# Reviewing a minibinder for a Bdellovibrio phasin domain protein

A methionine sits at the center of this site, on a target helix that is greasy at one end and acidic toward the other. The target is a phasin domain-containing protein from Bdellovibrio sp. SKB1291214, possibly just one domain of it, and the binder is a helical miniprotein of 76 residues. Nothing here is measured in a laboratory: all structures and binding effects are computed predictions.

Target sequence: MRFLSFLNSSTLMKNFDNVAMTQLPAVRYMTLADMMHDGLRAVARGALLSAKTGDKAGLEESQTEVKEMSANFKNYIGKLSALDLQTETKSALSGVMPAMQSYIEQSETIVMLANTEGFDAAISKLLTLKKPLRF

Starting binder: SKEEIVRAVERVIEKYERLARRSGSSAPFFAVLVKILRSFFRAVKSGSSFSTPERAQALAFIAELEELADRKDRSF

Structure prediction before any mutation:
């Protein structure tokens, strides 16, 4: 009796917990991570524009913004990874992490060059990067 | 209703699958999102019970995802 009750109870709670505690938060964290990906692209473009137009305040702001968005990107992927995801989802997520890290590094490099070397250096570097980051 | 949630999730999955096929640098992220949404869809279809507040919250969130997908589709 206790054995059968345990099996039934565990199955029902797993279904509720899976939807409410795992799948909805997983969607939210992945959506937020995608927003950070778009945000990094926008910050890098903003830094290039600021360098071209001589906007020193915009250049300084871009350094803060790229760091904040990179940290948020890592945080949302980290929270997603901590969820009890299905095996195939965990496998796909492990393929995303190198792409996320590469995109962060490239965005940070563009912002750094725009701030320290100017527009020509930053745009020249952008044009040598792999297609996935090209704006 | 459960039927309404099922249809809404199916529609959103189709939109993100299309984005995953067309997007460059975002394709890996959309592909993971599709897998998560398919897991959610399976849980809904398997007879998982939603309270009225849970159902409303799920529908509102699915609608938000659909709006985001439509916005991304327009930017291509």

The methionine is target M30, which meets F29, V32, L33 and I36 of the binder's second helix. The binder's third helix lies against target L24, V27 and T31 and reaches the acidic D34 and D38. Mutations always refer to the binder, and each candidate is compared with the working design, the best one so far.

## 1. S49K/R71E

S49K/R71E is predicted to stabilize the complex. Loop residue S49 has no steady partner, whereas K49 hydrogen bonds to target N18 through its backbone, and binder F40 gains contact with target A20. Position 71, in the third helix, makes no lasting contact with either charge. A better-seated loop may be responsible, but the mutations are not tested separately. Both enter the working design.

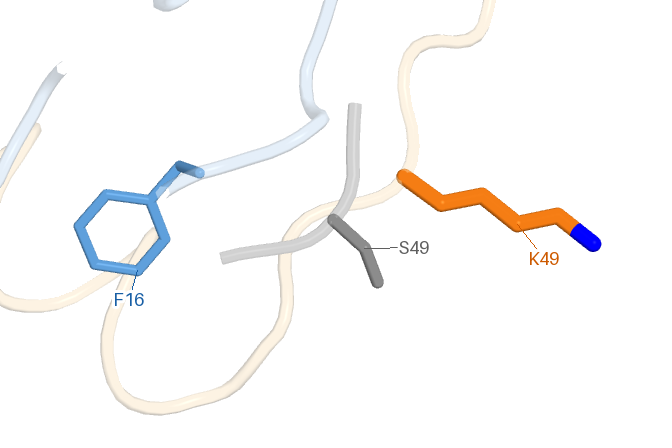
S49K near target F16, with the old side chain in gray, the new one in orange and target residues in blue. Here and below, any dashes link polar atoms that lie close in one sampled model; the text counts only contacts that most of the models share.

## 2. K35F/K49H

The calculation disfavors K35F/K49H. In the second helix, phenylalanine lies against target E88, T89 and A92 but cannot keep the lysine's salt bridge to E88. In the loop, H49 loses the backbone bond to target N18 and only grazes N15. The binder shifts, and either loss could contribute. Both lysines stay.

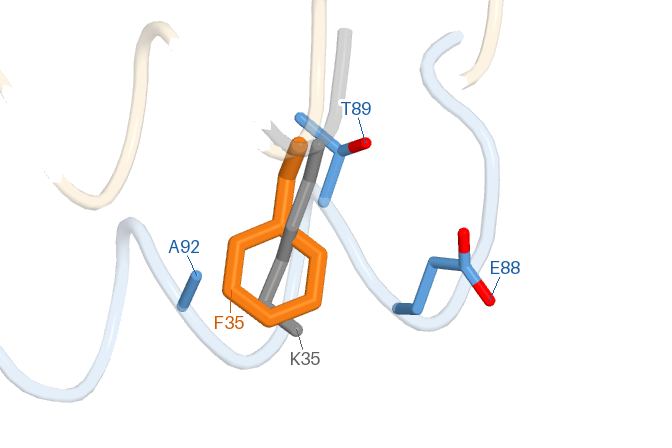
K35F beside target E88, T89 and A92.

## 3. F29Y/K72F

F29Y/K72F is expected to help. Y29 keeps the phenylalanine's contacts with target M30, H37, F73 and M100, adds V96, and hydrogen bonds to the M100 backbone. Tyrosine plausibly suits this pocket because it keeps the ring while offering a hydroxyl to the main chain.

In the third helix, F72 gives up salt bridges to target D34 and D38 and instead rests against those residues and M35. Neither mutation can take sole credit, and both are carried forward.

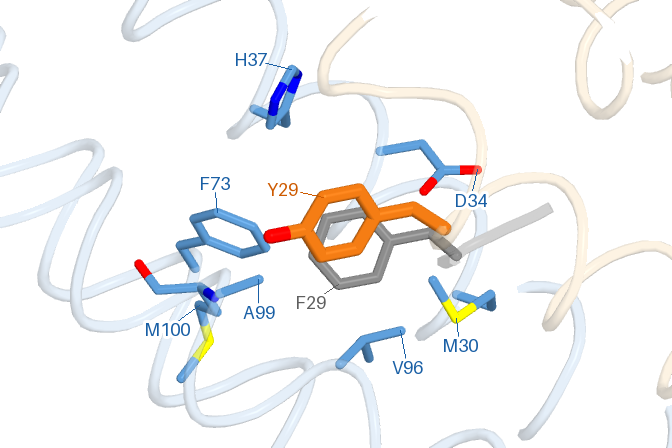
F29Y among target M30, H37, F73, V96 and M100.

## 4. Q57D

Q57D is favored by the calculation. The third-helix glutamine only brushes target T11, L12 and N15, while aspartate settles against T11 and hydrogen bonds to it, including its backbone. A short carboxylate is a good acceptor for threonine hydroxyls and backbone amides, which may explain the gain. D57 joins the working design.

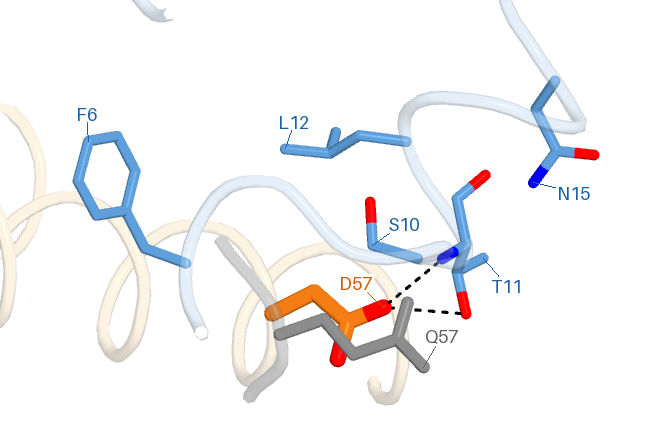
Q57D near target T11, L12 and N15.

## 5. S26I

S26I is predicted to destabilize the complex. Serine, early in the second helix, scarcely reaches target H37 and D38; isoleucine presses against D34 and H37. Binder F61 also loses target F6. The added bulk may crowd this polar patch while offering it no hydrogen bonds. S26 remains.

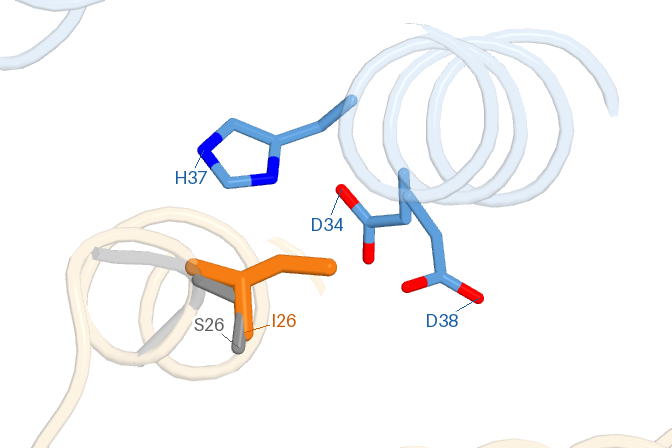
S26I facing target D34, H37 and D38.

## 6. L33A/I36T

L33A/I36T is expected to hurt considerably. Both residues sit mid-interface on the second helix. A33 keeps target M30 but loses T31, and T36 reaches only Q23 and V27, where isoleucine spans A26, V27, M30, L80 and T89. The binder shifts, and its Y29 loses the bond to target M100. Smaller side chains probably underfill the hydrophobic center, so the pair is dropped.

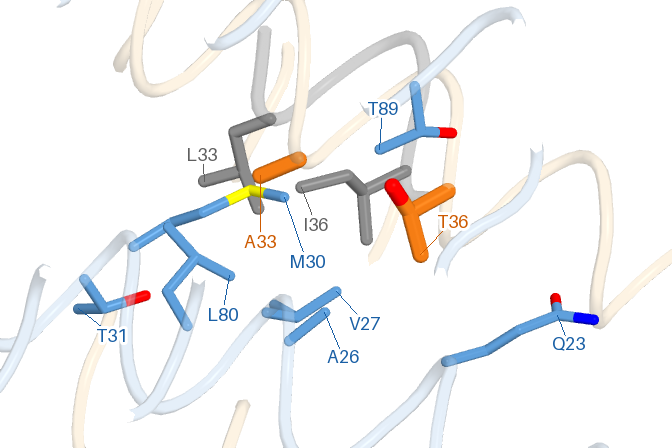
L33A and I36T against target V27, M30, T31, L80 and T89.

## 7. P28D/E54D

The calculation strongly disfavors P28D/E54D. Position 28, in the second helix, only skims target V96 before and after. In the third helix, the shorter D54 still touches target N15 but loses its hydrogen bond there and its contact with T11. Reduced reach may matter, as may placing a charge near a valine, but the effects cannot be separated. Neither mutation is kept.

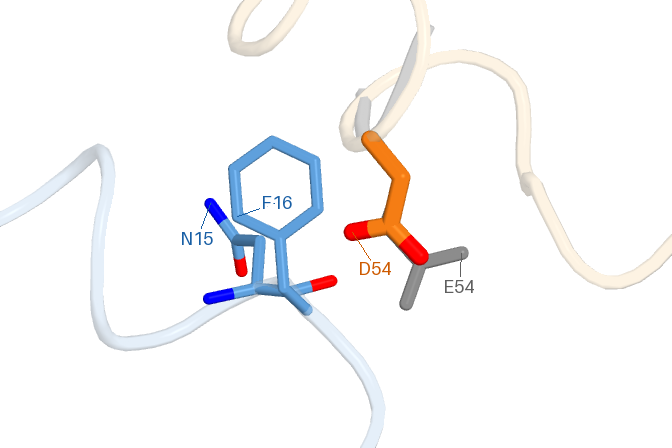
E54D near target N15 and F16, with the old binder overlaid on the new pose.

## 8. E71H

E71H is predicted to hurt. Neither side chain makes steady contact from this third-helix position. Elsewhere, binder F40 loses target V19, while binder S26 and D57 gain contacts with target H37 and L12, respectively. These changes do not explain the result. Glutamate stays.

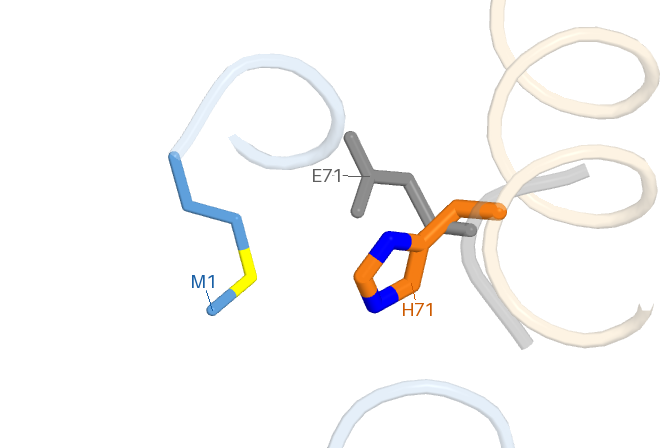
E71H with target M1.

## 9. I36T/F40H

I36T/F40H is predicted to destabilize the complex sharply. T36 leaves the isoleucine's pocket for target V19. H40 abandons the phenylalanine's partners, target V19, Q23, L24 and V27, to lie against N15 and F16 and hydrogen bond to the N15 backbone. The binder docks differently, suggesting that these two hydrophobic second-helix residues together help hold it in register. The working design keeps both.

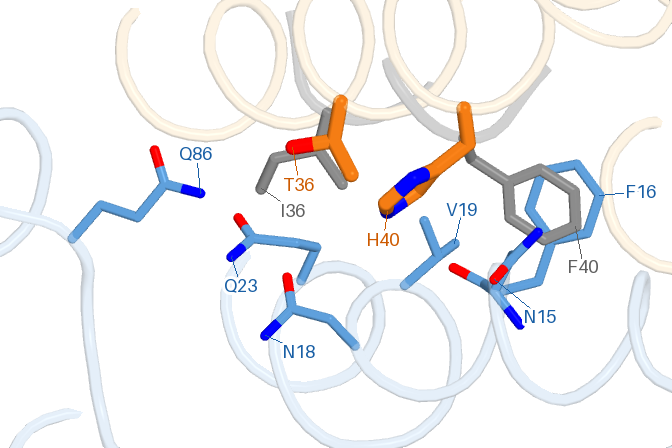
I36T and F40H near target N15, F16 and V19, with the old binder overlaid on the new pose.

## 10. S26H

S26H is heavily disfavored in the calculation. Unlike the lightly engaged serine, histidine leans on target D34 and D38 and hydrogen bonds to D34. However, the binder shifts: its Y29 loses target V96, and its S25 loses H37 and Y103. Since isoleucine also fares poorly here, size seems a likelier problem than polarity. Serine is retained.

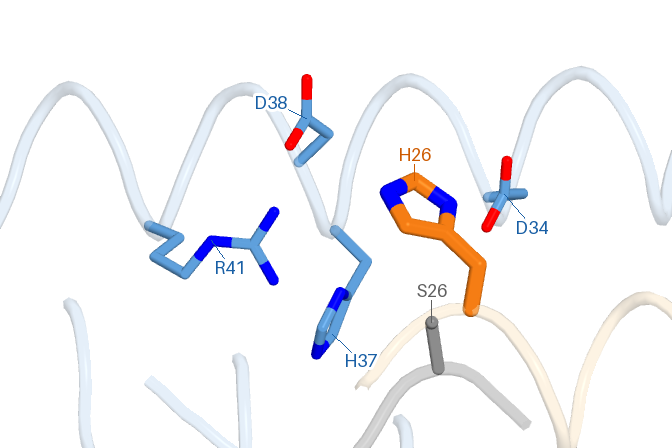
S26H beside target D34, H37, D38 and R41.

## 11. A43S

A43S is expected to hurt badly. Both side chains make only glancing contact with target V19 and Q23 from the second helix. Farther away, binder Y29 loses target V96 and its bond to M100, although binder S25 and S26 gain hydrogen bonds. Serine is more polar and less helix-friendly than alanine, but the local contacts do not account for so large a penalty. A43 stays.

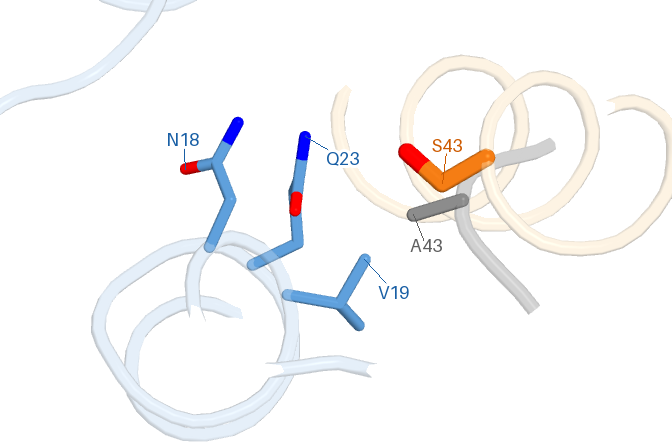
A43S near target N18, V19 and Q23.

## 12. Y29K/F76I

The calculation weighs heavily against Y29K/F76I, and no reliable binding arrangement emerges. Beforehand, Y29 fills the pocket formed by target M30, H37, F73, V96 and M100, while the terminal F76 hardly meets target R41. Replacing that pocket's ring with a flexible charge is the likelier cause, though it is not isolated. The candidate is set aside.

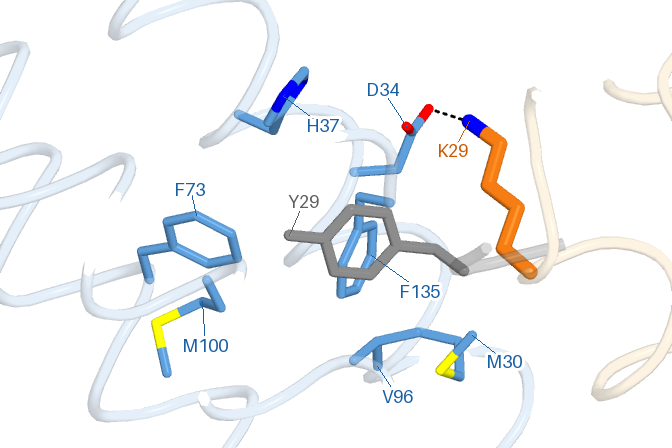
Y29K with target M30, H37, F73, V96 and M100.

## 13. G24E

G24E is predicted to leave stability about unchanged. This loop position trades a faint contact with target F135 for an equally faint one with K131, without forming a salt bridge. Binder F76 gains target R41, while binder S25 loses H37 and Y103. The position seems peripheral, and glycine remains.

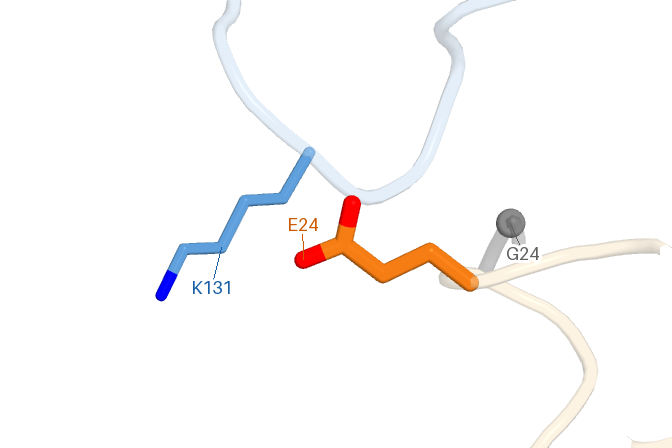
G24E near target K131.

## 14. K35N

K35N is disfavored by the calculation. Lysine lies along target E88 and A92 and forms a salt bridge with E88; the shorter, neutral asparagine makes only slight contact. Binder S75 also loses its hydrogen bond to target D38. Together with the phenylalanine candidate, this suggests a preference for a long, positive side chain. K35 is kept.

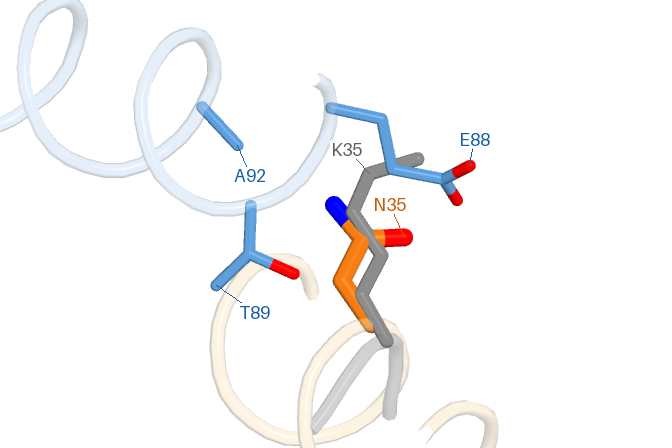
K35N opposite target E88, T89 and A92.

## 15. I36W

I36W is predicted to destabilize the complex greatly. Tryptophan leaves the isoleucine's pocket around target V27, M30 and L80 for N15, N18, Q23 and Q86, hydrogen bonding to Q86 as the binder adopts another orientation. The ring is probably too large for the pocket. With both threonine candidates also disfavored, the position appears to need a close hydrophobic fit. Isoleucine stays.

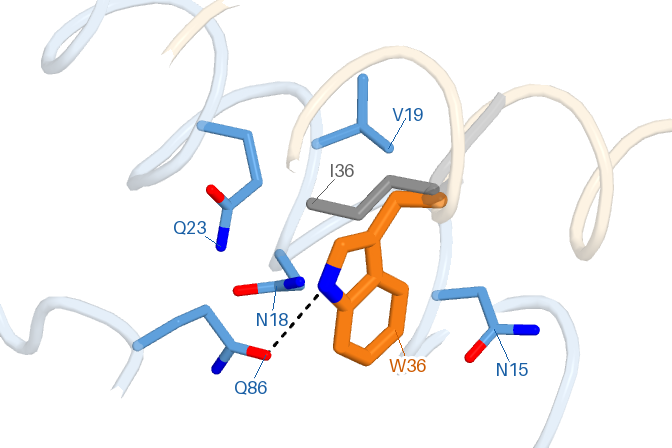
I36W among target N15, N18, Q23 and Q86, with the old binder overlaid on the new pose.

## 16. V44A

V44A is expected to help. This second-helix residue hardly engages the target, brushing V19 as valine and A20 as alanine. Its neighbors change more: binder F40 and A43 gain target A20, F40 releases V19 and V27, and binder L33 trades target T31 for V27. Alanine's small size and helical preference may let this end of the interface settle better. The working design takes A44.

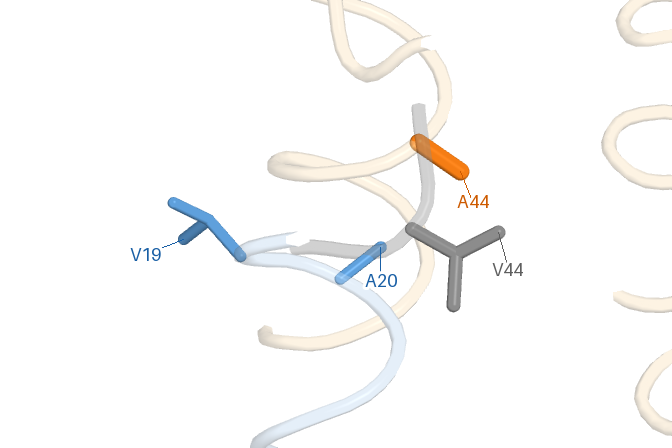
V44A beside target V19 and A20.

## 17. E54Q

E54Q is strongly disfavored by the calculation. In the working design, E54 now rests against target M21, whereas glutamine meets T11 and N15. Binder F40 loses target A20, and binder S39 switches its hydrogen bond from target Q86 to Q23. Some of the packing gained with A44 is thus undone, though no salt bridge explains why the charge should matter. E54 is retained.

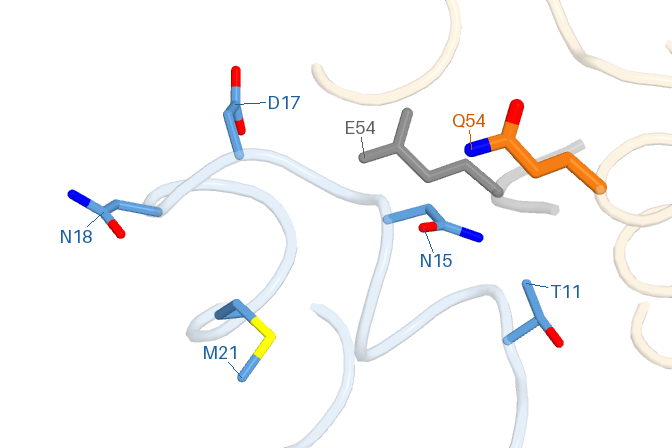
E54Q with target T11, N15 and M21.

## 18. E67Y/S75T

E67Y/S75T is expected to hurt severely, and the complex cannot be modelled with confidence. In the working design's third helix, E67 forms a salt bridge with target R2 and S75 hydrogen bonds to target D38. Tyrosine removes the charge, and threonine adds a branch beside the hydroxyl. Either could be disruptive, and neither is adopted.

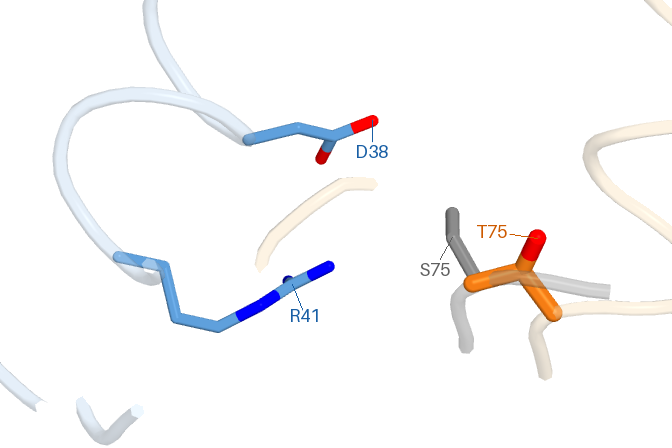
S75T near target D38 and R41.

## The resulting design

The best design overall is candidate 16, carrying F29Y/V44A/S49K/Q57D/R71E/K72F. The calculation favors it over the start by a wide margin and models its interface confidently.

Final binder: SKEEIVRAVERVIEKYERLARRSGSSAPYFAVLVKILRSFFRAAKSGSKFSTPERADALAFIAELEELADEFDRSF

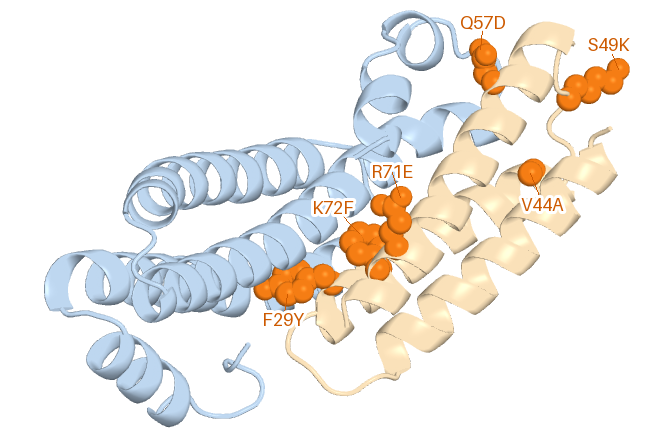
The whole final complex, with the target in pale blue, the binder in pale orange and side chains that differ from the start as orange spheres.

## What this target wants

The predictions favor a hydrophobic second helix laid across target V27 and M30. Binder position 29 suits an aromatic ring, with tyrosine able to bond to the target M100 backbone. Medium aliphatic residues at 32, 33 and 36 and phenylalanine at 40 complete this face. On the third helix, binder F61 and L65 cover target F3, V27 and neighboring nonpolar residues, while binder F72 lies against target M35.

At the edges, the calculations prefer lysine at binder position 35, serine at 26, alanine at 43 and 44, and glutamate at 54 and 71. Aspartate is favored at 57, although its bonds to target T11 do not appear in the final interface. The modelled links from binder K49 to target N18, E67 to R2 and S75 to D38 look worth preserving, but all are probed only in paired mutations.

The predictions argue against enlarging binder positions 26 or 36, making the central face smaller or more polar, and putting a charge in place of the ring at 29. A new hydrogen bond is unlikely to pay off if it comes with displacing the hydrophobic core.